The target was a response regulator transcription factor from Achromobacter, possibly just one domain of it. The site was a mostly helical surface mixing hydrophobic and charged side chains, and the binder was an antibody Fv.

Target sequence: MRILLVDDDIATAELIAECLTLEDGVTVDIASTGSDALRACLKFQPDTVLLDVELPDISGLELASQITALCPDARIVVLSGLASNHGMNNLPPDVDAYLVKPIDFEVLHEHILR

Starting Fv: VH: QVQLQQPGADLVRPGVSVKLSCKASGYTFTSYEINWVKQRPGQGLEWIGMIIPLIGFTRLSQKFKDKATLTVDKSSSTAYMQLSSPTSEDSAVYYCARDGDYDYAFDYWGQGTLVTVSA VL: DIVLTQSPASLTVSLGQRATISCRASKSVMLMGKNNLEWYQQKPGQPPKLLIYRASNLQSGIPARFSGSGSRTDFTLTINPVEADDVATYYCQQDSGDSVTFGGGTKLEIK

A model of the two together, with the target as the first chain:
């Protein structure tokens, strides 16, 4: 399973990536901007995208639709620091799950590995 | 064979916008970035920007954000770069290049279009 | 932007000798454990030609006498042995962030 983690907080992203790669057959690539995420999707066609809403260049929710166009089979899981109106109740059609930070790794595994 | 075809030259009057073309063949056009690079005579290479043809996403260098506009026509597998308000400083060779399968390297280049802005 | 500084600006070597070209980045070009640093050859009247990608990987069709090395901020292109066909300008390039940048170029000449 190939996972693209999109988060501008590199230290946090590396910790999440280390935890995920403990599973056999899981590889994780990290993109720190929306631009880098789109380029990575184009080239590597990840199975799952973990997408931080708060990116420096593009809203993660706007980015989700562009990722779906590049990688129509990818599962998209949005990560957010706030339980807001664009949370669970208003999940865009391109987003498969919405998780509120701080992320419980068992919950994260359930959404990725199922 | 992968090819990026560009016209060899374009003579341009000052202030009259010009649209440069880059026609791709031999690969799936929508699966690869197209990048544009400027080179003045006797000078080095300057990156202008990139476009992802499938979705129209563009990224431009700060220097060119108000000078260049990147577009594509997916049905003809052609990338375009429009130069607005050309001056003599825009006289250069303009290359299109494909970002390849592996990493962020430009593996195929067009032959370049020599743009000459008349005085 | 990441500034790439090439040295020397020009280099003259004898046929059969070793040529070494340096590229130094103002910030690390490493992204996800990979050095996104490329080397191109350009002859007069021609587009650039990819030689080396990701600092050290030889592009298909390029002779094995070209090699690249280095990491993070310091990179080297080596041509050994130099042949007459190698007379050209050489550029390094990075794409590890917000924009693509090129080095200033190194002209290689034969004595």
């Amino acid at each position: 399973m190939r996972i693209l983690l999109v988060d501008d907080d590199i230290a946090t992203a590396e910790l999440i990536a280390e935890c995920l790669t403990l599973e056999d057959g899981v590889t994780v690539d990290i993109a720190s901007t929306g631009s880098d995420a789109l380029r990575a999707c184009l080239k590597f066609q990840p199975d799952t995208v973990l997408l931080d809403v708060e990116l420096p260049d593009i809203s993660g929710l706007e980015l989700a639709s562009q990722i779906t166009a590049l990688c129509p089979d990818a599962r998209i899981v949005v990560l957010s620091g706030l339980a807001s109106n664009h949370g669970m109740n208003n999940l865009p059609p391109d987003v498969d799950a919405y998780l509120v930070k701080p992320i419980d790794f068992e919950v994260l595994h359930e959404h990725i590995l199922r | 064979q992968v090819q990026l075809q560009q016209p060899g030259a374009d003579l341009v009057r000052p202030g009259v916008s010009v649209k440069l073309s880059c026609k791709a063949s031999g690969y799936t056009f929508t699966s690869y970035e197209i990048n544009w690079v400027k080179q003045r005579p006797g000078q080095g290479l300057e990156w202008i920007g990139m476009i992802i043809p499938l979705i129209g996403f563009t990224r431009l260098s700060q220097k060119f954000k108000d000078k260049a506009t990147l577009t594509v026509d997916k049905s003809s597998s052609t990338a375009y770069m429009q130069l607005s308000s050309p001056t003599s400083e825009d006289s250069a060779v303009y290359y299109c290049a494909r970002d390849g399968d592996y990493d962020y390297a430009f593996d195929y280049w067009g032959q370049g279009t020599l743009v000459t802005v008349s005085a | 932007d990441i500034v790439l500084t090439q040295s020397p600006a020009s280099l003259t070597v004898s046929l059969g000798q070793r040529a070494t070209i340096s590229c130094r980045a103002s910030k690390s070009v490493m992204l996800m454990g990979k050095n996104n640093l490329e080397w191109y050859q350009q002859k007069p009247g021609q587009p650039p030609k990819l030689l080396i990608y990701r600092a050290s990987n030889l592009q298909s069709g390029i002779p094995a006498r070209f090699s690249g090395s280095g990491s993070r901020t310091d990179f080297t292109l080596t041509i050994n042995p130099v042949e007459a066909d190698d007379v050209a300008t050489y550029y390094c390039q990075q794409d590890s962030g917000d924009s693509v940048t090129f080095g200033g170029g190194t002209k290689l000449e034969i004595k």

Structures and binding outcomes here were all computed, with no affinity measurements behind them. Binder residues carry H: or L: for heavy or light chain and are numbered sequentially along each; target residues have no prefix. Each round mutated the parent, the best design so far.

Round 1 tried H:I55->F in CDR-H2, where isoleucine packed against L38 and L70. Predicted binding got much worse. No reliable pose emerged, perhaps because the ring was too bulky for the space beside these leucines.

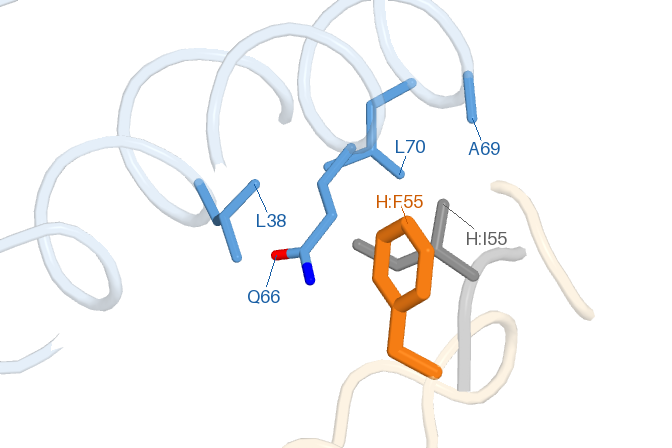
H:I55->F near L38, Q66, A69 and L70, with the old side chain gray, the new one orange and target residues blue. Throughout, dashed lines are the polar contacts of just the one model drawn; some don't hold up in repeat predictions, and the text doesn't count them.

Round 2 made H:D99->W, replacing a CDR-H3 aspartate that formed salt bridges with R39 and K43. Swapped into the parent, it badly impaired modelled binding. The complex could not be placed confidently; tryptophan probably added bulk where a negative charge was needed.

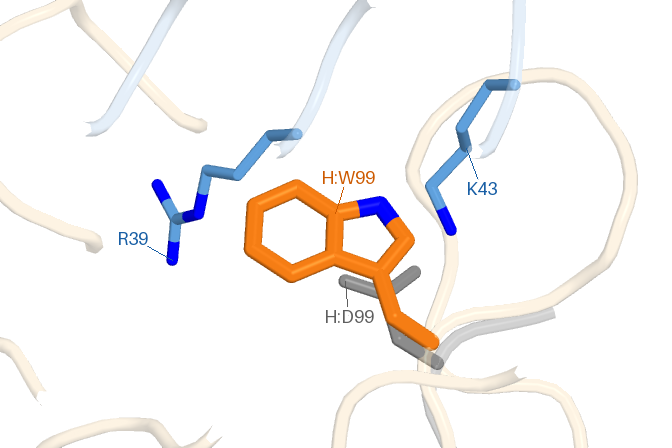
H:D99->W beside R39 and K43.

In round 3, H:Y104->L changed a CDR-H3 tyrosine lying against R39 and K43. Introducing it lowered predicted binding sharply. Again there was no trustworthy pose. A broad aromatic face likely suited those long, basic side chains better than leucine did.

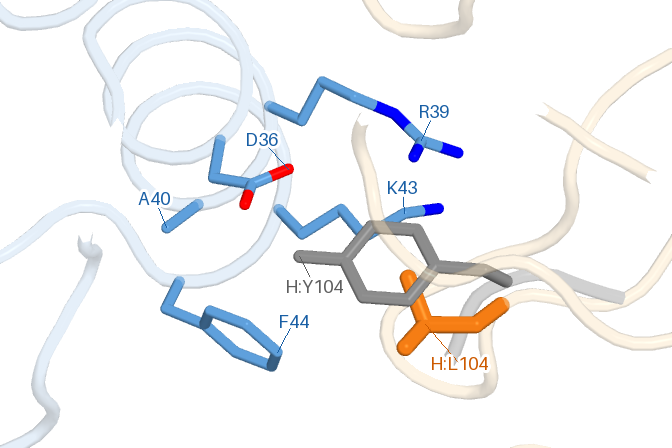
H:Y104->L laid onto the parent's pose, with D36, R39, A40, K43 and F44.

Round 4 tested H:D103->Y, where the aspartate made a backbone hydrogen bond to K43. The computed affinity exceeded the parent's, and the mutation was kept. Tyrosine only grazed K43 in this model, so direct contacts did not explain the gain.

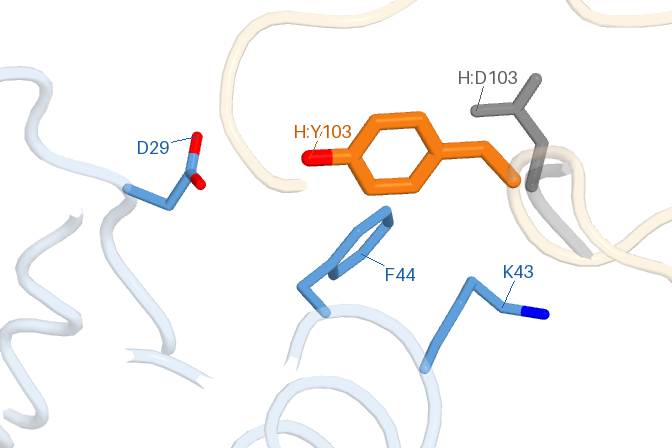
H:D103->Y with D29, K43 and F44.

Round 5 combined H:Y32->N + H:G100->S + H:D101->T + L:K34->E. H:Y32 brushed L42, H:G100 hydrogen-bonded to K43 through its backbone, H:D101 brushed K43, and L:K34 had no stable contact. The variant's predicted affinity appeared higher, making it the new parent.

The substituted residues kept much the same contacts. Elsewhere, L:M32 gained packing on D29, while H:I52 lost its packing on L42 and H:R59 its salt bridge to D36. No single mutation could be credited.

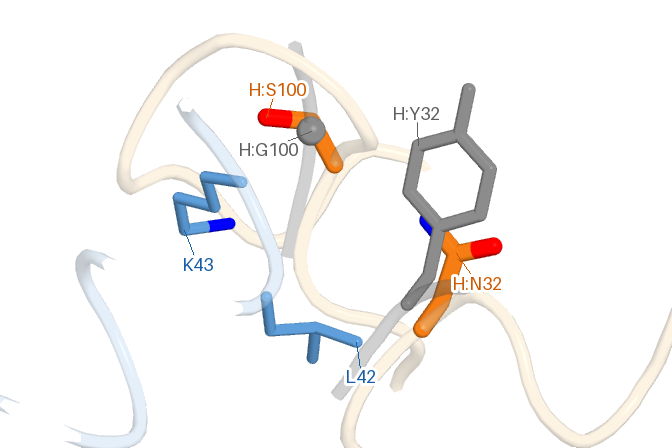
H:G100->S + H:Y32->N near L42 and K43.

Round 6 brought H:S31->R to CDR-H1, where serine lightly touched L42. In silico, affinity rose, and this variant became the parent. Arginine touched L42 just as lightly, leaving the improvement without a visible cause.

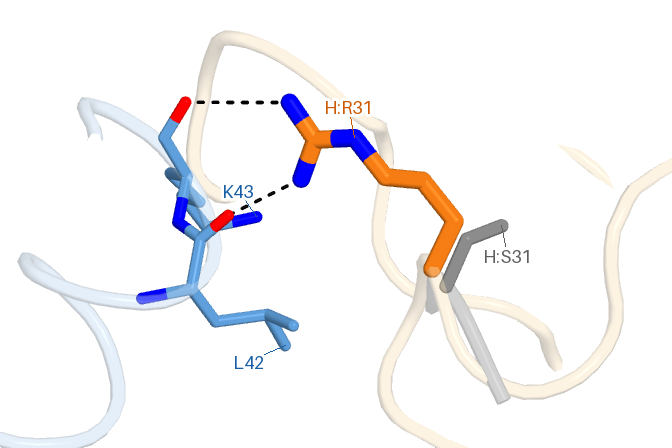
H:S31->R near L42 and K43.

Round 7 tried H:T30->N + H:R59->K + H:S100->Q + H:Y104->K. In the parent, H:T30 grazed L42, H:R59 sat near the like-charged R39, H:S100 made a backbone hydrogen bond to K43, and H:Y104 packed on R39, K43 and F44. Predicted binding got far worse.

The pose moved. H:K59 paired with D36 and H:R31 hydrogen-bonded to the backbone of A69 and L70, but H:N30 and H:Q100 had no steady contact, and H:K104 only skimmed K43. Packing by H:I52 on L38 and H:L54 on L70 disappeared. Losing the tyrosine was a plausible culprit given round 3, though it was not isolated here.

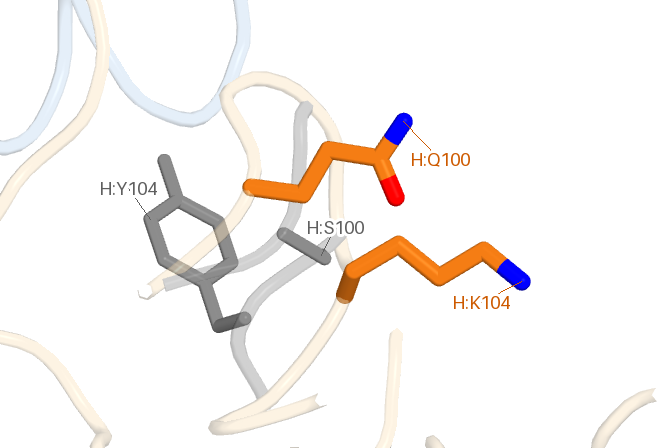
H:Y104->K + H:S100->Q, with the old binder laid onto the new pose and no target residue close enough to draw.

In round 8, H:R31->V replaced the arginine at the edge of L42. The swap severely impaired modelled binding. Valine made the same glancing contact as serine and arginine, so the interface did not account for their differences.

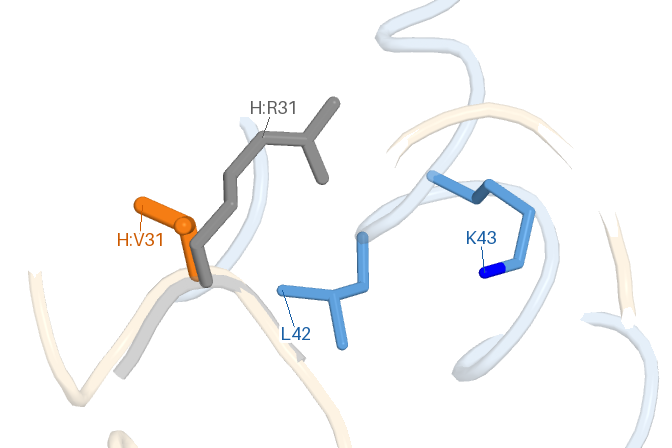
H:R31->V near L42 and K43.

Round 9 made H:Y102->D, at a CDR-H3 tyrosine that brushed K43 and F44. Introducing it left predicted binding essentially intact, and the parent stayed. Aspartate still grazed F44, suggesting this position was too peripheral for the change to matter.

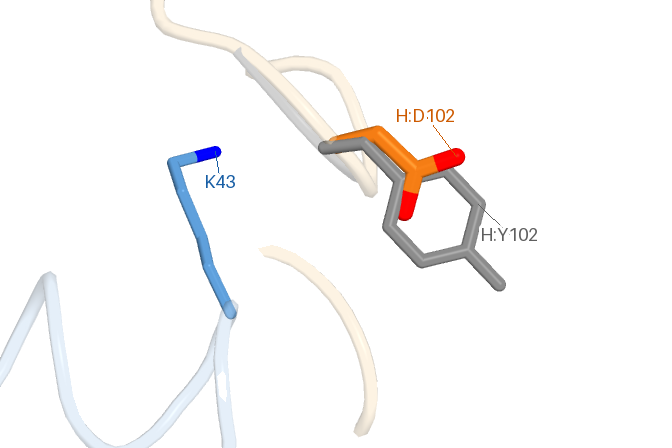
H:Y102->D near K43.

Round 10 tested H:R59->E, reversing the CDR-H2 charge close to R39. The computed affinity roughly equalled the parent's, so the mutation was not adopted. Glutamate hydrogen-bonded to S35. It may have traded one repulsion for another, since the acidic D36 also lay nearby.

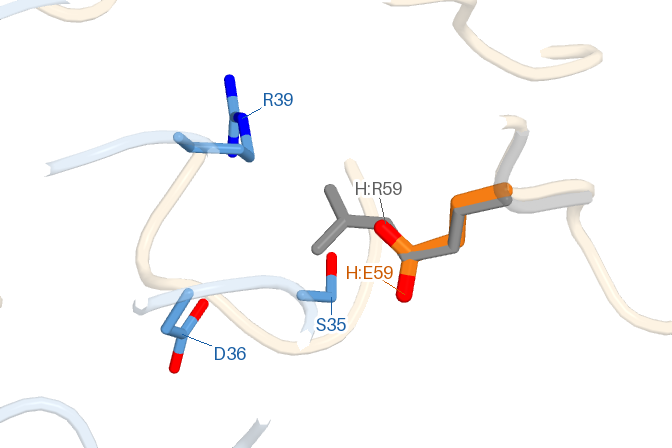
H:R59->E with S35, D36 and R39.

Round 11 combined H:F57->Q + H:T101->R + L:L31->H + L:S96->H. H:F57 packed on S35, L38 and I58, H:T101 grazed K43, and both light-chain residues grazed D36. The variant's predicted affinity appeared far lower.

H:R101 hydrogen-bonded to the L42 backbone, and L:H31 to D29 and the I30 backbone, while L:H96 made no lasting contact. H:Q57 kept only L38, H:Y104 lost F44, and L:M32 exchanged D29 and A40 for I30. The new hydrogen bonds probably could not repay the lost packing, although blame could not be assigned to one mutation.

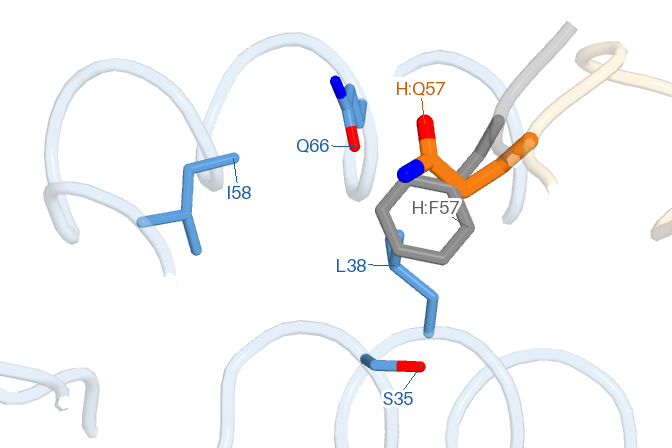
H:F57->Q with S35, L38, I58 and Q66.

Round 12 applied H:D99->W to the current parent, whose aspartate still bridged R39 and K43. In silico, affinity fell steeply. As in round 2, no dependable pose formed, suggesting that the intervening mutations had not made this position more tolerant.

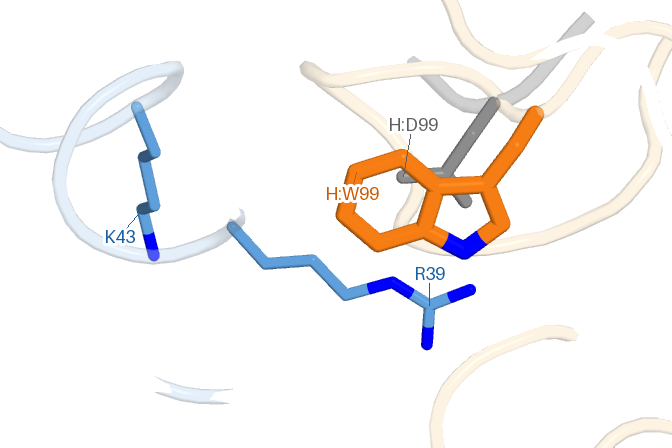
H:D99->W beside R39 and K43.

Round 13 tried H:I52->V in CDR-H2, where isoleucine packed on L38 and, in this parent, L42. Predicted binding got much worse. Valine merely brushed L42 and L70, and H:Y104 lost its packing on F44, while L:M32 picked up I30. One carbon less apparently left the side chain too short to fill this hydrophobic patch.

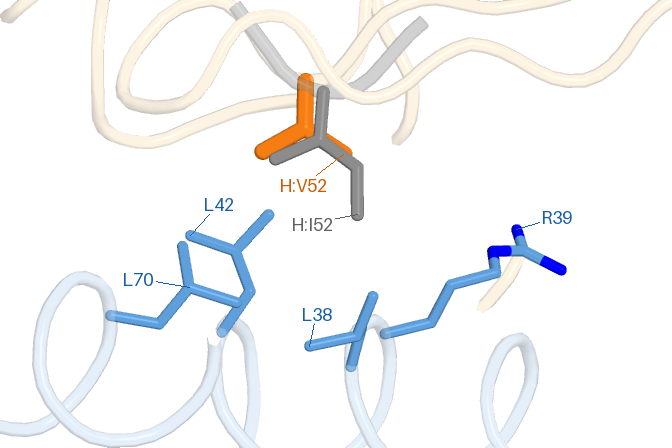
H:I52->V with L38, R39, L42 and L70.

Round 14 made H:T30->N + H:R31->Q + H:E33->S + H:F57->I. The first two positions skimmed L42, H:E33 both packed on and salt-bridged R39, and H:F57 covered S35, L38 and I58. Together, the swaps greatly impaired modelled binding. No convincing pose remained. Removing an acidic partner of R39 and an aromatic ring could each have contributed, as could replacing H:R31.

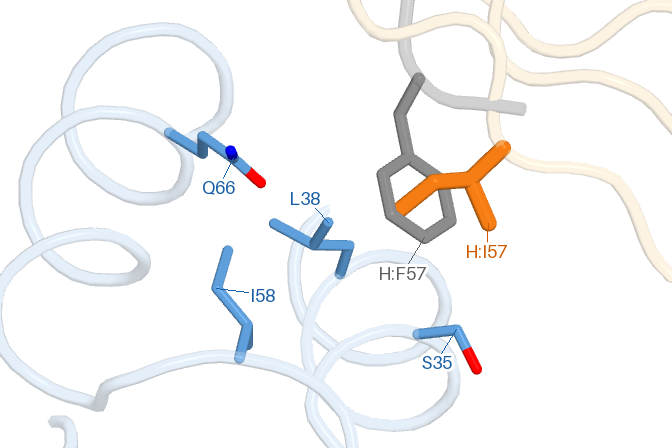
H:F57->I with S35, L38, I58 and Q66.

In round 15, H:Y103->T replaced a tyrosine that by now made a backbone hydrogen bond to K43. Introducing it lowered predicted binding drastically. The binder shifted and threonine had no steady contact. H:Y104 took over the bond to K43, but H:D99 lost its salt bridge to R39, and H:I52 and H:L54 slipped off L38 and L70. Since tyrosine outperformed both aspartate and threonine, its ring may have helped hold CDR-H3 in place.

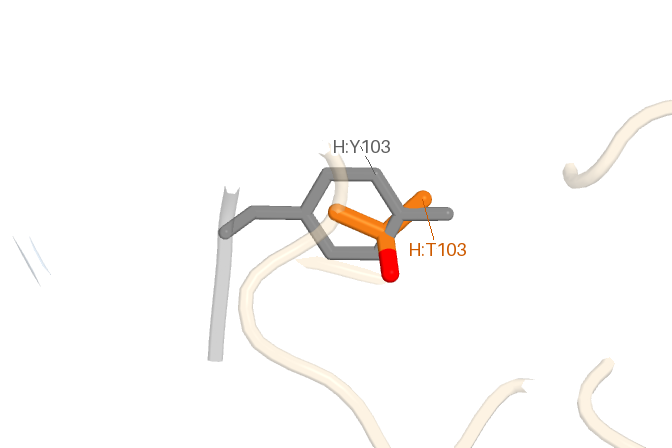
H:Y103->T, with the old binder laid onto the new pose and no target residue close enough to draw.

The best design overall came from round 6 and carried H:S31->R + H:Y32->N + H:G100->S + H:D101->T + H:D103->Y + L:K34->E. It was predicted to bind far better than the start, with moderate confidence in the modelled interface.

Final Fv: VH: QVQLQQPGADLVRPGVSVKLSCKASGYTFTRNEINWVKQRPGQGLEWIGMIIPLIGFTRLSQKFKDKATLTVDKSSSTAYMQLSSPTSEDSAVYYCARDSTYYYAFDYWGQGTLVTVSA VL: DIVLTQSPASLTVSLGQRATISCRASKSVMLMGENNLEWYQQKPGQPPKLLIYRASNLQSGIPARFSGSGSRTDFTLTINPVEADDVATYYCQQDSGDSVTFGGGTKLEIK

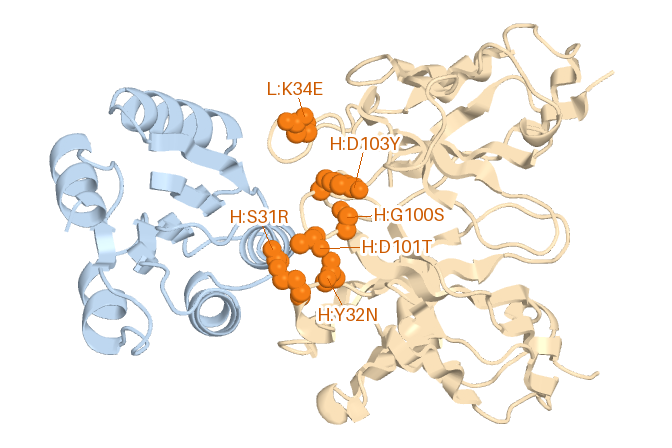
The final complex, with the target pale blue, the binder pale orange and side chains that differ from the start as orange spheres.

The predictions favored a binder that surrounded R39 and K43 with acidic and aromatic groups. H:D99 bridged both, H:E33 and L:D95 also paired with R39, and H:Y104 lay across R39, K43 and F44. The backbones of H:S100 and H:Y103 added hydrogen bonds to K43.

Next door, L38, L42 and L70 were met by closely fitted hydrophobic side chains: isoleucine at H:52 and H:55, alongside H:L54 and H:F57. Tyrosine at H:103 and arginine at H:31 were preferred for less obvious reasons, while H:59 and H:102 each tolerated an acid. The models argued against enlarging H:I55, shortening H:I52, replacing H:D99 with a bulky neutral residue, removing the rings at H:103 or H:104, or giving up packing for new polar contacts.